# Tuning an antibody Fv against an Erythrobacter DUF1244 protein

A methionine sits on one helix of our target, a DUF1244 domain-containing protein from Erythrobacter, and two heavy-chain loops of the starting antibody Fv meet over it. Every structure and binding outcome here comes from a model, not from a measurement.

Target sequence: MDTNTDPLDQLPDAVAATAFRRLVRHLRHRHDAQNIDLMGLAGFCRNCLADWIVDGGFDGDKATAREVIHGMPQDEWKATRQTPATPEQLARMEASLARNAKE

Starting Fv: VH: EVQLVESGGGLVQPGGSLRLSCAASGFTKDMFSDHWVRQAPGKGLEWVASIFDKLDVASYADSVKGRFTISADTSKNTAYLQMNSLRAEDTAVYYCARVDLLVDRSLRYFLYWGQGTLVTVSS VL: DIQMTQSPSSLSASVGDRVTITCRASQSIDDLLAWYQQKPGKAPKLLIYSASNLQSGVPSRFSGSRSGTDFTLTISSLQPEDFATYYCQQSFTLPWTFGQGTKVEIK

Structure prediction before any mutation:
């Protein structure tokens, strides 16, 4: 029954979609920021965005959604952009996920 | 009840292949990692591979790198270990293990284990 | 790779005894160490995480401690169900490595 007073919820869909696409393309460009780094910093990564479009009704499977977000097939991203996780990255991700769990 | 069930073990000749499955049930979150740990007969535990599916990150022990591939299918809630170019020293009981990243507050210790599937590599 | 040197490799004890098992890491691993119990034909069971935290459902006679790179699992009063093999595992860096195990046998 709450009124929709959050300014974010008042954005027209076209405006929100434009911003989302810009975000995704920026994340593709910044492939130096690994998914584990994003997770460690902010509690989500590119694969989370893929899951969120599926939650929003994307008509396709998980692999196709990941391809939409990454701009290439998942195997290609892993082979050309992704680096092995370091102990520091794992520790930061663990601490970050604990903050997500409080929600 | 959370449950992990391994399958796909068996007898195979050196140089052969097997695919192990780890079917998970009872989990309500999608923030988890899956792991394979093996134990040769009469020996200790050896970590083999891990996958953090949400991150699409996989890691391998040096002893299996290039021969084994870990993967996950979240639609089936199942992890897999594709084992190629098998050697006698790969003979072991293979356990899958899962870390629930939101509940366990650690990426790194194994709270949930299957009962294991035996892989025998012999001529 | 981080080596985990576990001692003793086996021990014999009686019900009621205090049992101490040690693990030494080849380098600093902070408190990122777990202890597992394994009975024959069964999967390992997590006892202690982060060096000293008792996992839910594990009896309070189990405890863990750390001094630098030395870690200790203590069973304050051994019970019949505690006869098993115990493993430590470092979780600081890949590859995650286990100690070689300590078999606790009835005397």
């Amino acid at each position: 029954m709450d009124t929709n007073t959050d300014p974010l919820d008042q954005l027209p869909d076209a405006v929100a979609a434009t911003a989302f696409r810009r975000l995704v393309r920026h994340l593709r460009h910044r492939h130096d920021a690994q998914n584990i780094d994003l997770m460690g910093l902010a509690g989500f990564c590119r694969n989370c965005l893929a899951d969120w479009i599926v939650d929003g009704g994307f008509d396709g499977d998980k692999a196709t959604a990941r391809e939409v977000i990454h701009g290439m097939p998942q195997d290609e991203w892993k082979a050309t952009r992704q680096t092995p996780a370091t102990p520091e990255q794992l520790a930061r991700m663990e601490a970050s996920l604990a903050r997500n769990a409080k929600e | 009840e959370v449950q992990l069930v391994e399958s796909g073990g068996g007898l195979v000749q050196p140089g052969g292949s097997l695919r192990l499955s780890c079917a998970a049930s009872g989990f309500t979150k999608d923030m988890f990692s899956d792991h394979w740990v093996r134990q040769a007969p009469g020996k200790g535990l050896e970590w083999v591979a891990s996958i953090f599916d949400k991150l699409d990150v996989a890691s391998y022990a040096d002893s299996v790198k290039g021969r084994f591939t870990i993967s996950a299918d979240t639609s089936k809630n199942t992890a897999y270990l594709q084992m190629n170019s098998l050697r006698a020293e790969d003979t072991a009981v293979y356990y899958c293990a899962r870390v629930d990243l939101l509940v366990d507050r650690s990426l790194r210790y194994f709270l949930y284990w299957g009962q294991g599937t035996l892989v025998t590599v012999s001529s | 790779d981080i080596q985990m040197t576990q001692s003793p490799s086996s021990l014999s004890a009686s019900v009621g005894d205090r049992v101490t098992i040690t693990c030494r890491a080849s380098q600093s691993i902070d408190d990122l160490l777990a202890w597992y119990q394994q009975k024959p034909g069964k999967a390992p069971k997590l006892l202690i995480y982060s060096a000293s935290n008792l996992q839910s459902g594990v009896p309070s006679r189990f405890s863990g401690s750390r001094s630098g790179t030395d870690f200790t699992l203590t069973i304050s009063s051994l019970q019949p169900e505690d006869f098993a093999t115990y493993y430590c595992q470092q979780s600081f860096t890949l590859p995650w490595t286990f100690g070689q195990g300590t078999k606790v046998e009835i005397k």

That methionine is target M39, touched by heavy M31 and L55. Numbering runs sequentially along each chain rather than following an antibody scheme. Each design is compared with the parent sequence, the best one up to that point.

## Design 1: heavy M31V/F52I/V57L/L101F

The heavy M31V/F52I/V57L/L101F variant is predicted to perform better than the starting Fv. Heavy L57 settles against target A85, which valine only grazed. Elsewhere packing thins: heavy V31 keeps target L97 but loses M39, heavy I52 gives up most of the contact with target L90 and M93, and heavy F101 leaves target L97. The contacts do not readily explain the gain, but all four changes carry forward.

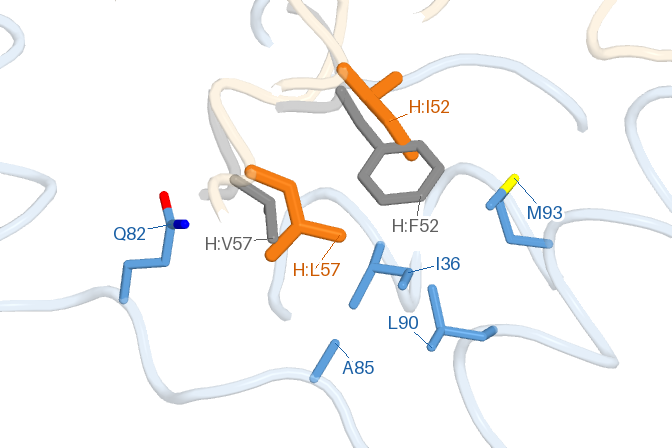
Heavy V57L and F52I near target A85, L90 and M93, with old side chains in gray, new ones in orange and target residues in blue. Here and below, any dashes link polar atoms that lie close in one sampled model; the discussion ignores those that don't recur across predictions.

## Design 2: heavy I52F/D56S/R108Y

Carrying heavy I52F/D56S/R108Y, the binder is predicted to interact far more weakly than the parent sequence, and it has no reliable pose. Two salt bridges are given up, from heavy D56 to target K78 and from heavy R108 to target E94. Their loss seems a likelier cause than restoring the original phenylalanine.

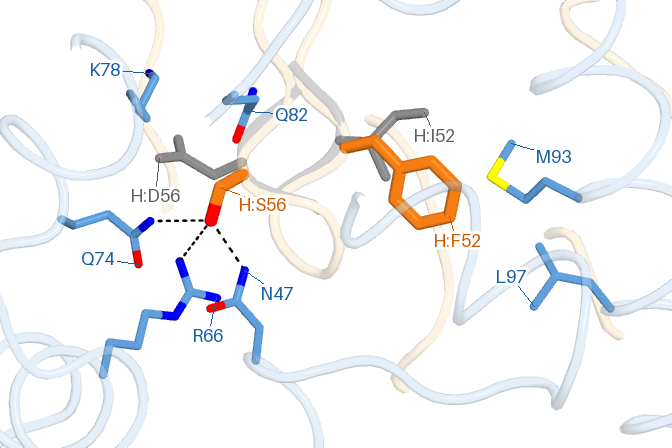
Heavy D56S and I52F near target Q74, K78, Q82 and M93.

## Design 3: heavy K54R/L55M/D56G/R108Y

Heavy K54R/L55M/D56G/R108Y greatly weakens predicted binding, leaving the placement uncertain. The same two salt bridges are removed. The changes also alter heavy K54, which pairs with target D51, and heavy L55, which nestles against target N35, I36, M39 and M93. No single change can be blamed.

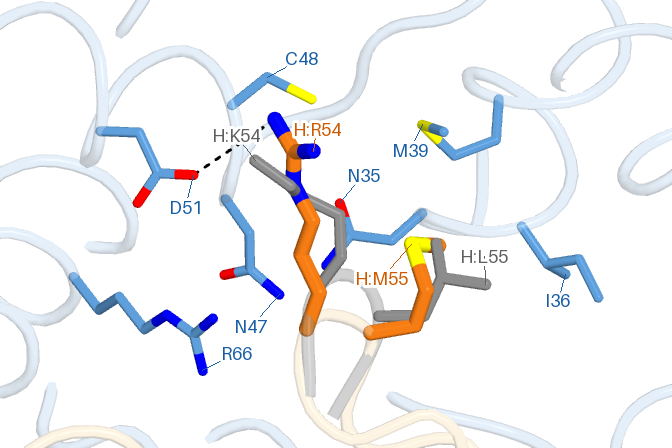
Heavy L55M and K54R near target I36, M39, N47 and D51.

## Design 4: heavy I52V/D53S/D56G

Given heavy I52V/D53S/D56G, modelled binding drops sharply and no convincing complex forms. Heavy I52 had little contact to lose, but heavy D53 paired with target K62 and R66, and heavy D56 with target K78. Removing both carboxylates probably leaves this basic patch without partners.

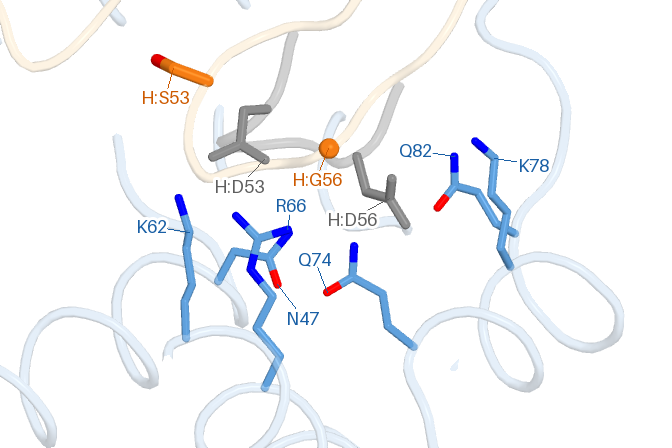
Heavy D56G and D53S near target K62, R66 and K78, with the variant laid onto the earlier design's pose.

## Design 5: heavy L55T/R108W

Engineered into the parent sequence, heavy L55T/R108W loosens predicted binding greatly, with no dependable pose. Threonine is shorter and more polar than the leucine that covered target I36, M39 and M93, and tryptophan cannot form a salt bridge with target E94. Either loss could matter.

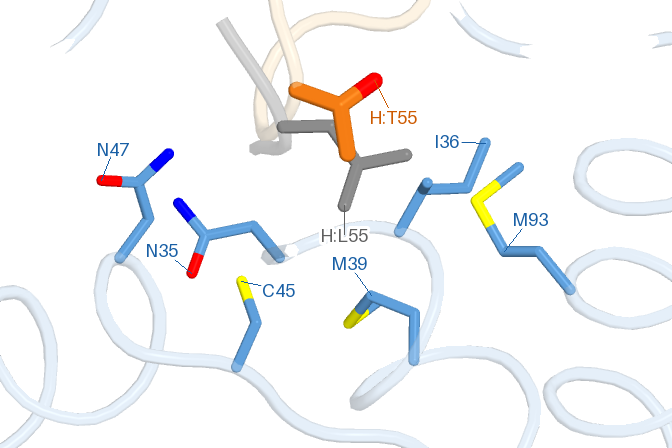
Heavy L55T near target N35, I36, M39 and M93.

## Design 6: heavy L55F/L57S/V103I

For heavy L55F/L57S/V103I, the predicted outcome is a large loss of affinity, and the docking is unresolved. Three packing residues change together: heavy L55 against target I36 and M39, heavy L57 against target A85, and heavy V103 against target L97. Their combined reshaping may spoil the fit.

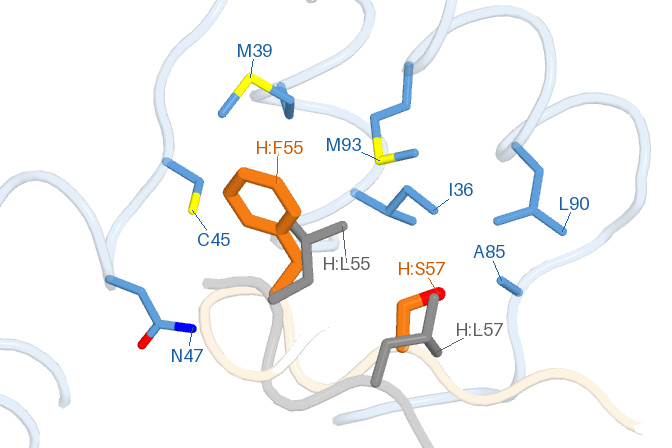
Heavy L55F and L57S near target I36, M39, A85 and M93.

## Design 7: heavy D100E

The heavy D100E variant is predicted to perform far better than the parent sequence. Neither aspartate nor glutamate holds a steady contact with the target here. Neighboring heavy F101 now rests on target A98, while heavy D56 loses a hydrogen bond to target Q74. The extra methylene may act indirectly, by repositioning CDR-H3. This change is kept.

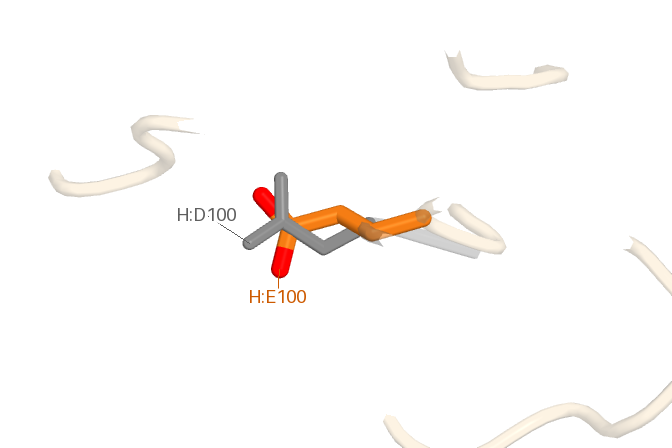
Heavy D100E, with no target residue close enough to be drawn.

## Design 8: heavy R105P

With heavy R105P, the modelled interaction is weaker than that of the parent sequence. Neither residue makes lasting contact with the target, yet heavy F101 shifts from target A98 to M93, and heavy L55 loses M93. Proline restricts the backbone and may bend CDR-H3 into a less suitable shape.

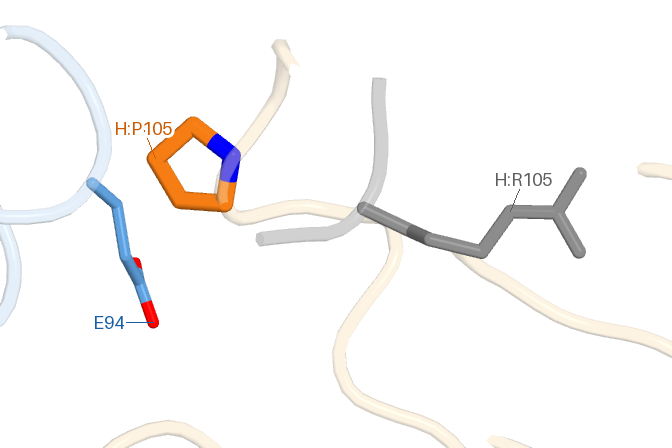
Heavy R105P near target E94, with the old binder laid onto the new pose.

## Design 9: heavy I52Y/L55G/L57F

Heavy I52Y/L55G/L57F weakens predicted binding, and the Fv docks differently. Heavy Y52 lies against target L90 and E94 and hydrogen-bonds to the latter, while heavy F57 moves from target A85 to E94. Heavy G55 retains none of the leucine's contacts, and the new aromatic packing apparently cannot compensate.

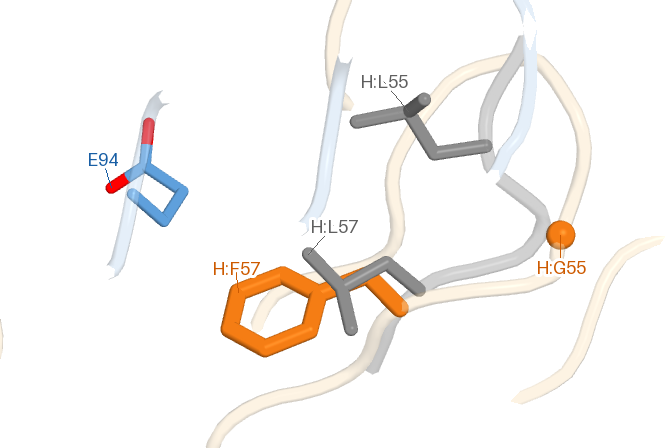
Heavy L55G and L57F with target E94, the old binder laid onto the new pose.

## Design 10: heavy V103P, light T93D/L94Y

With heavy V103P and light T93D/L94Y, predicted binding rises. Light D93 reaches target P87, and the broad ring of light Y94 covers target L90, which leucine only brushed. Heavy P103 sits more lightly on target A101 than valine did, and the salt bridge from heavy D53 to target R66 lapses, but heavy F101 and S106 gain target E94. The added light-chain packing may help, though its share is not isolated. All three changes carry forward.

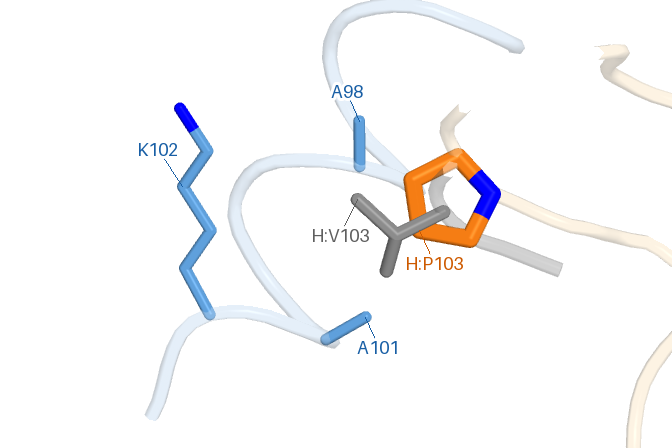
Heavy V103P near target A98, A101 and K102.

## Design 11: heavy L57E/L102G, light F92Y/W96F

Introducing heavy L57E/L102G and light F92Y/W96F loosens modelled binding. Heavy E57 adds hydrogen bonds to target Q82 and the A85 backbone, and light Y92 stays on target P87, so the contacts offer no clear reason. Heavy position 102 and light position 96 have no steady target contact, but shrinking them might remove support within the Fv.

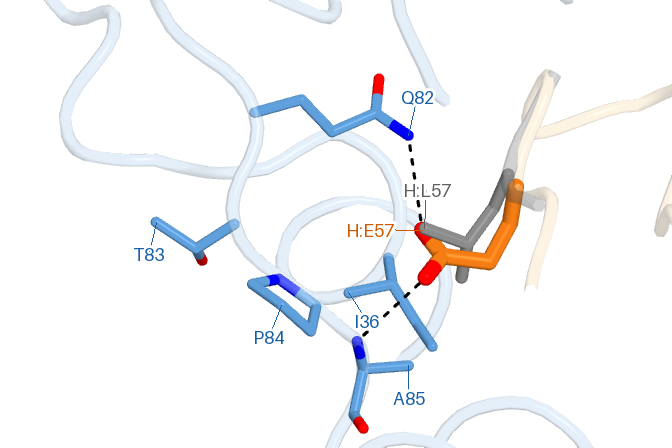
Heavy L57E near target Q82, P84 and A85.

## Design 12: heavy D53W/L57T

Heavy D53W/L57T brings a large predicted loss of affinity. Heavy W53 keeps the backbone hydrogen bond to target R66 but puts neutral bulk beside a basic patch. Heavy T57 only skims target Q82, where leucine packed, and heavy L55 loses its backbone bond to Q82. Both charge and fit may contribute.

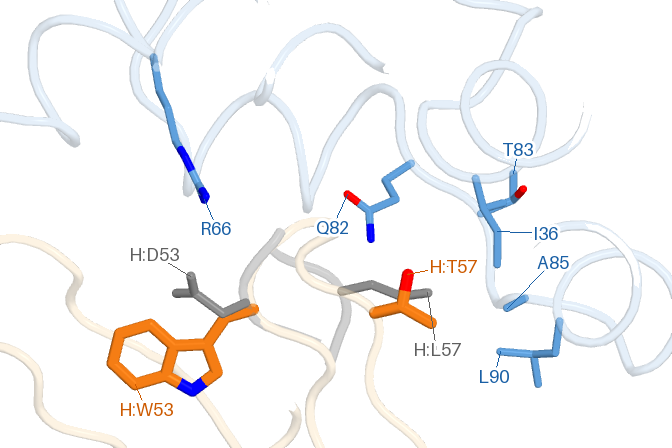
Heavy L57T and D53W near target R66, Q82 and A85.

## Design 13: heavy S106G, light F92Y

The variant with heavy S106G and light F92Y is expected to bind better than the parent sequence. Light Y92 packs against target P87 as phenylalanine did, and heavy G106 nearly lets go of target E94. The gains appear elsewhere: heavy D53 recovers its salt bridge to target R66, heavy L57 returns to target A85, and heavy P103 settles on target A98. Glycine's flexibility may ease that adjustment. Both changes are kept.

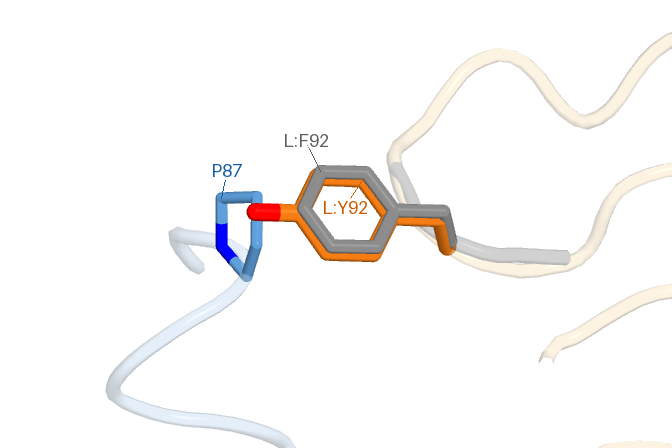
Light F92Y beside target P87.

## Design 14: heavy D53N/L57E/L107K

Carrying heavy D53N/L57E/L107K, the binder forms a far weaker predicted interaction. Heavy N53 resembles aspartate in shape and keeps the backbone bond to target R66, but loses the salt bridges to K62 and R66. Heavy E57 trades packing on target Q82 for P84 and a hydrogen bond to the A85 backbone, and heavy K107 loses the backbone bond to target E94. The missing charge at heavy 53 is one plausible cause.

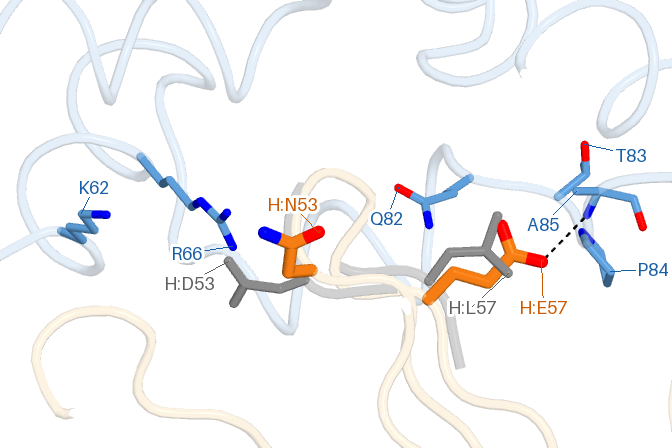
Heavy L57E and D53N near target K62, R66, P84 and A85.

## Design 15: heavy D56F, light Y92H

Heavy D56F with light Y92H weakens modelled binding. Light H92 still touches target P87. Heavy F56 spreads over target Q74, D75 and K78 but cannot form the salt bridge to K78, and heavy L55 loses its backbone bond to target Q82. Extra surface seems a poor trade for the charge pair.

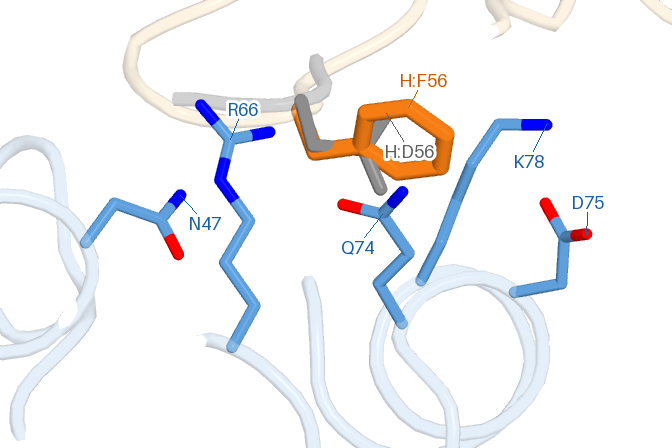
Heavy D56F near target Q74, D75 and K78.

## Design 16: heavy D30N/L55F, light Y94R

Given heavy D30N/L55F and light Y94R, predicted binding drops. Heavy N30 removes a like-charge encounter with target D51, and heavy F55 adds target M39 and C45 to the leucine's contacts. However, light R94 largely leaves target L90, and heavy D56 loses its backbone bond to target Q82. The larger ring at heavy 55 may displace its neighbors, or the lost tyrosine may be responsible.

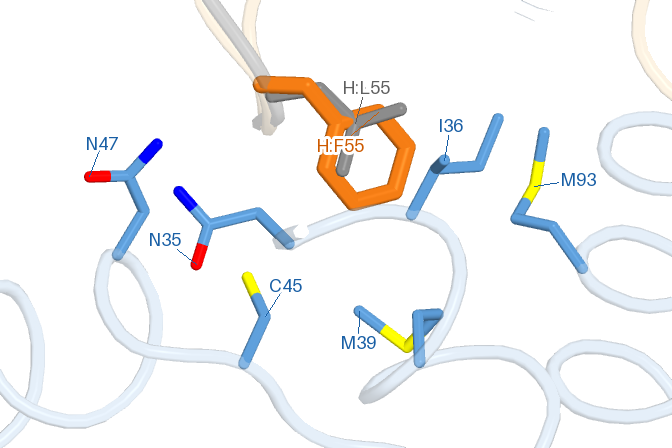
Heavy L55F near target I36, M39, C45 and M93.

## Design 17: heavy L55K

Placed in the parent sequence, heavy L55K greatly loosens predicted binding, and no trustworthy pose remains. The leucine lay against target N35, I36 and M93, with a backbone bond to Q82. Lysine would bring a charge into these largely hydrophobic surroundings, which probably explains the loss.

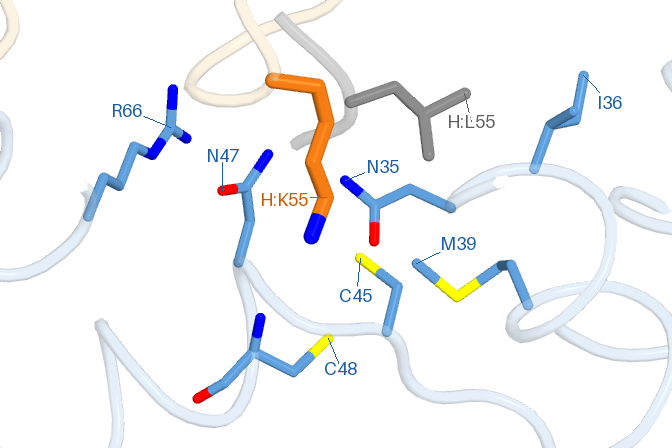
Heavy L55K near target N35, I36 and M39, with the variant laid onto the earlier design's pose.

## What the target wants

The best design overall is design 13, which carries heavy M31V/F52I/V57L/D100E/L101F/V103P/S106G and light F92Y/T93D/L94Y. It is predicted to bind far better than the starting Fv, with a confidently modelled interface.

Final Fv: VH: EVQLVESGGGLVQPGGSLRLSCAASGFTKDVFSDHWVRQAPGKGLEWVASIIDKLDLASYADSVKGRFTISADTSKNTAYLQMNSLRAEDTAVYYCARVEFLPDRGLRYFLYWGQGTLVTVSS VL: DIQMTQSPSSLSASVGDRVTITCRASQSIDDLLAWYQQKPGKAPKLLIYSASNLQSGVPSRFSGSRSGTDFTLTISSLQPEDFATYYCQQSYDYPWTFGQGTKVEIK

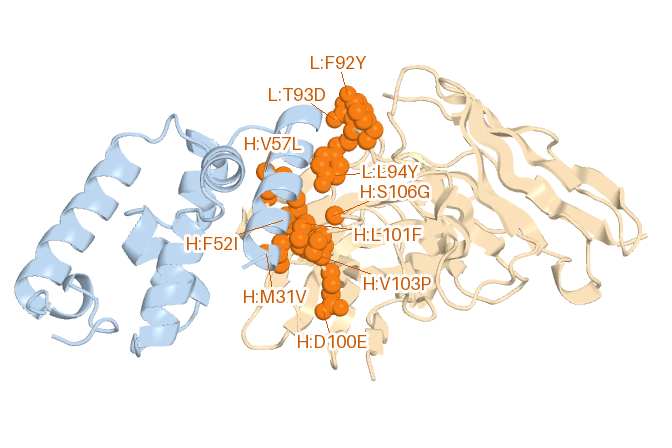
The final complex, with the target in pale blue, the binder in pale orange and side chains that differ from the start as orange spheres.

The predictions favor a CDR-H2 with a hydrophobic residue set between matched charges. Heavy L55 fits against target I36 and M93, heavy K54 pairs with target D51, heavy D53 with target K62 and R66, and heavy D56 with target K78. Heavy L57 adds packing on target Q82 and A85.

In CDR-H3, they favor heavy R108 opposite target E94 and an aromatic heavy F101 over target L97 and A98. Glutamate at heavy 100 gives the only gain traced to a single change, apparently through loop shape. On the light chain, the favored design sets Y92 and D93 against target P87, and Y94 against target L90.

The predictions argue against lysine at heavy 55 and proline at heavy 105, each tested alone. Other replacements of heavy L55, polar residues at heavy 57, and removing the charge at heavy 53, 56 or 108 also fare poorly, though always alongside other changes.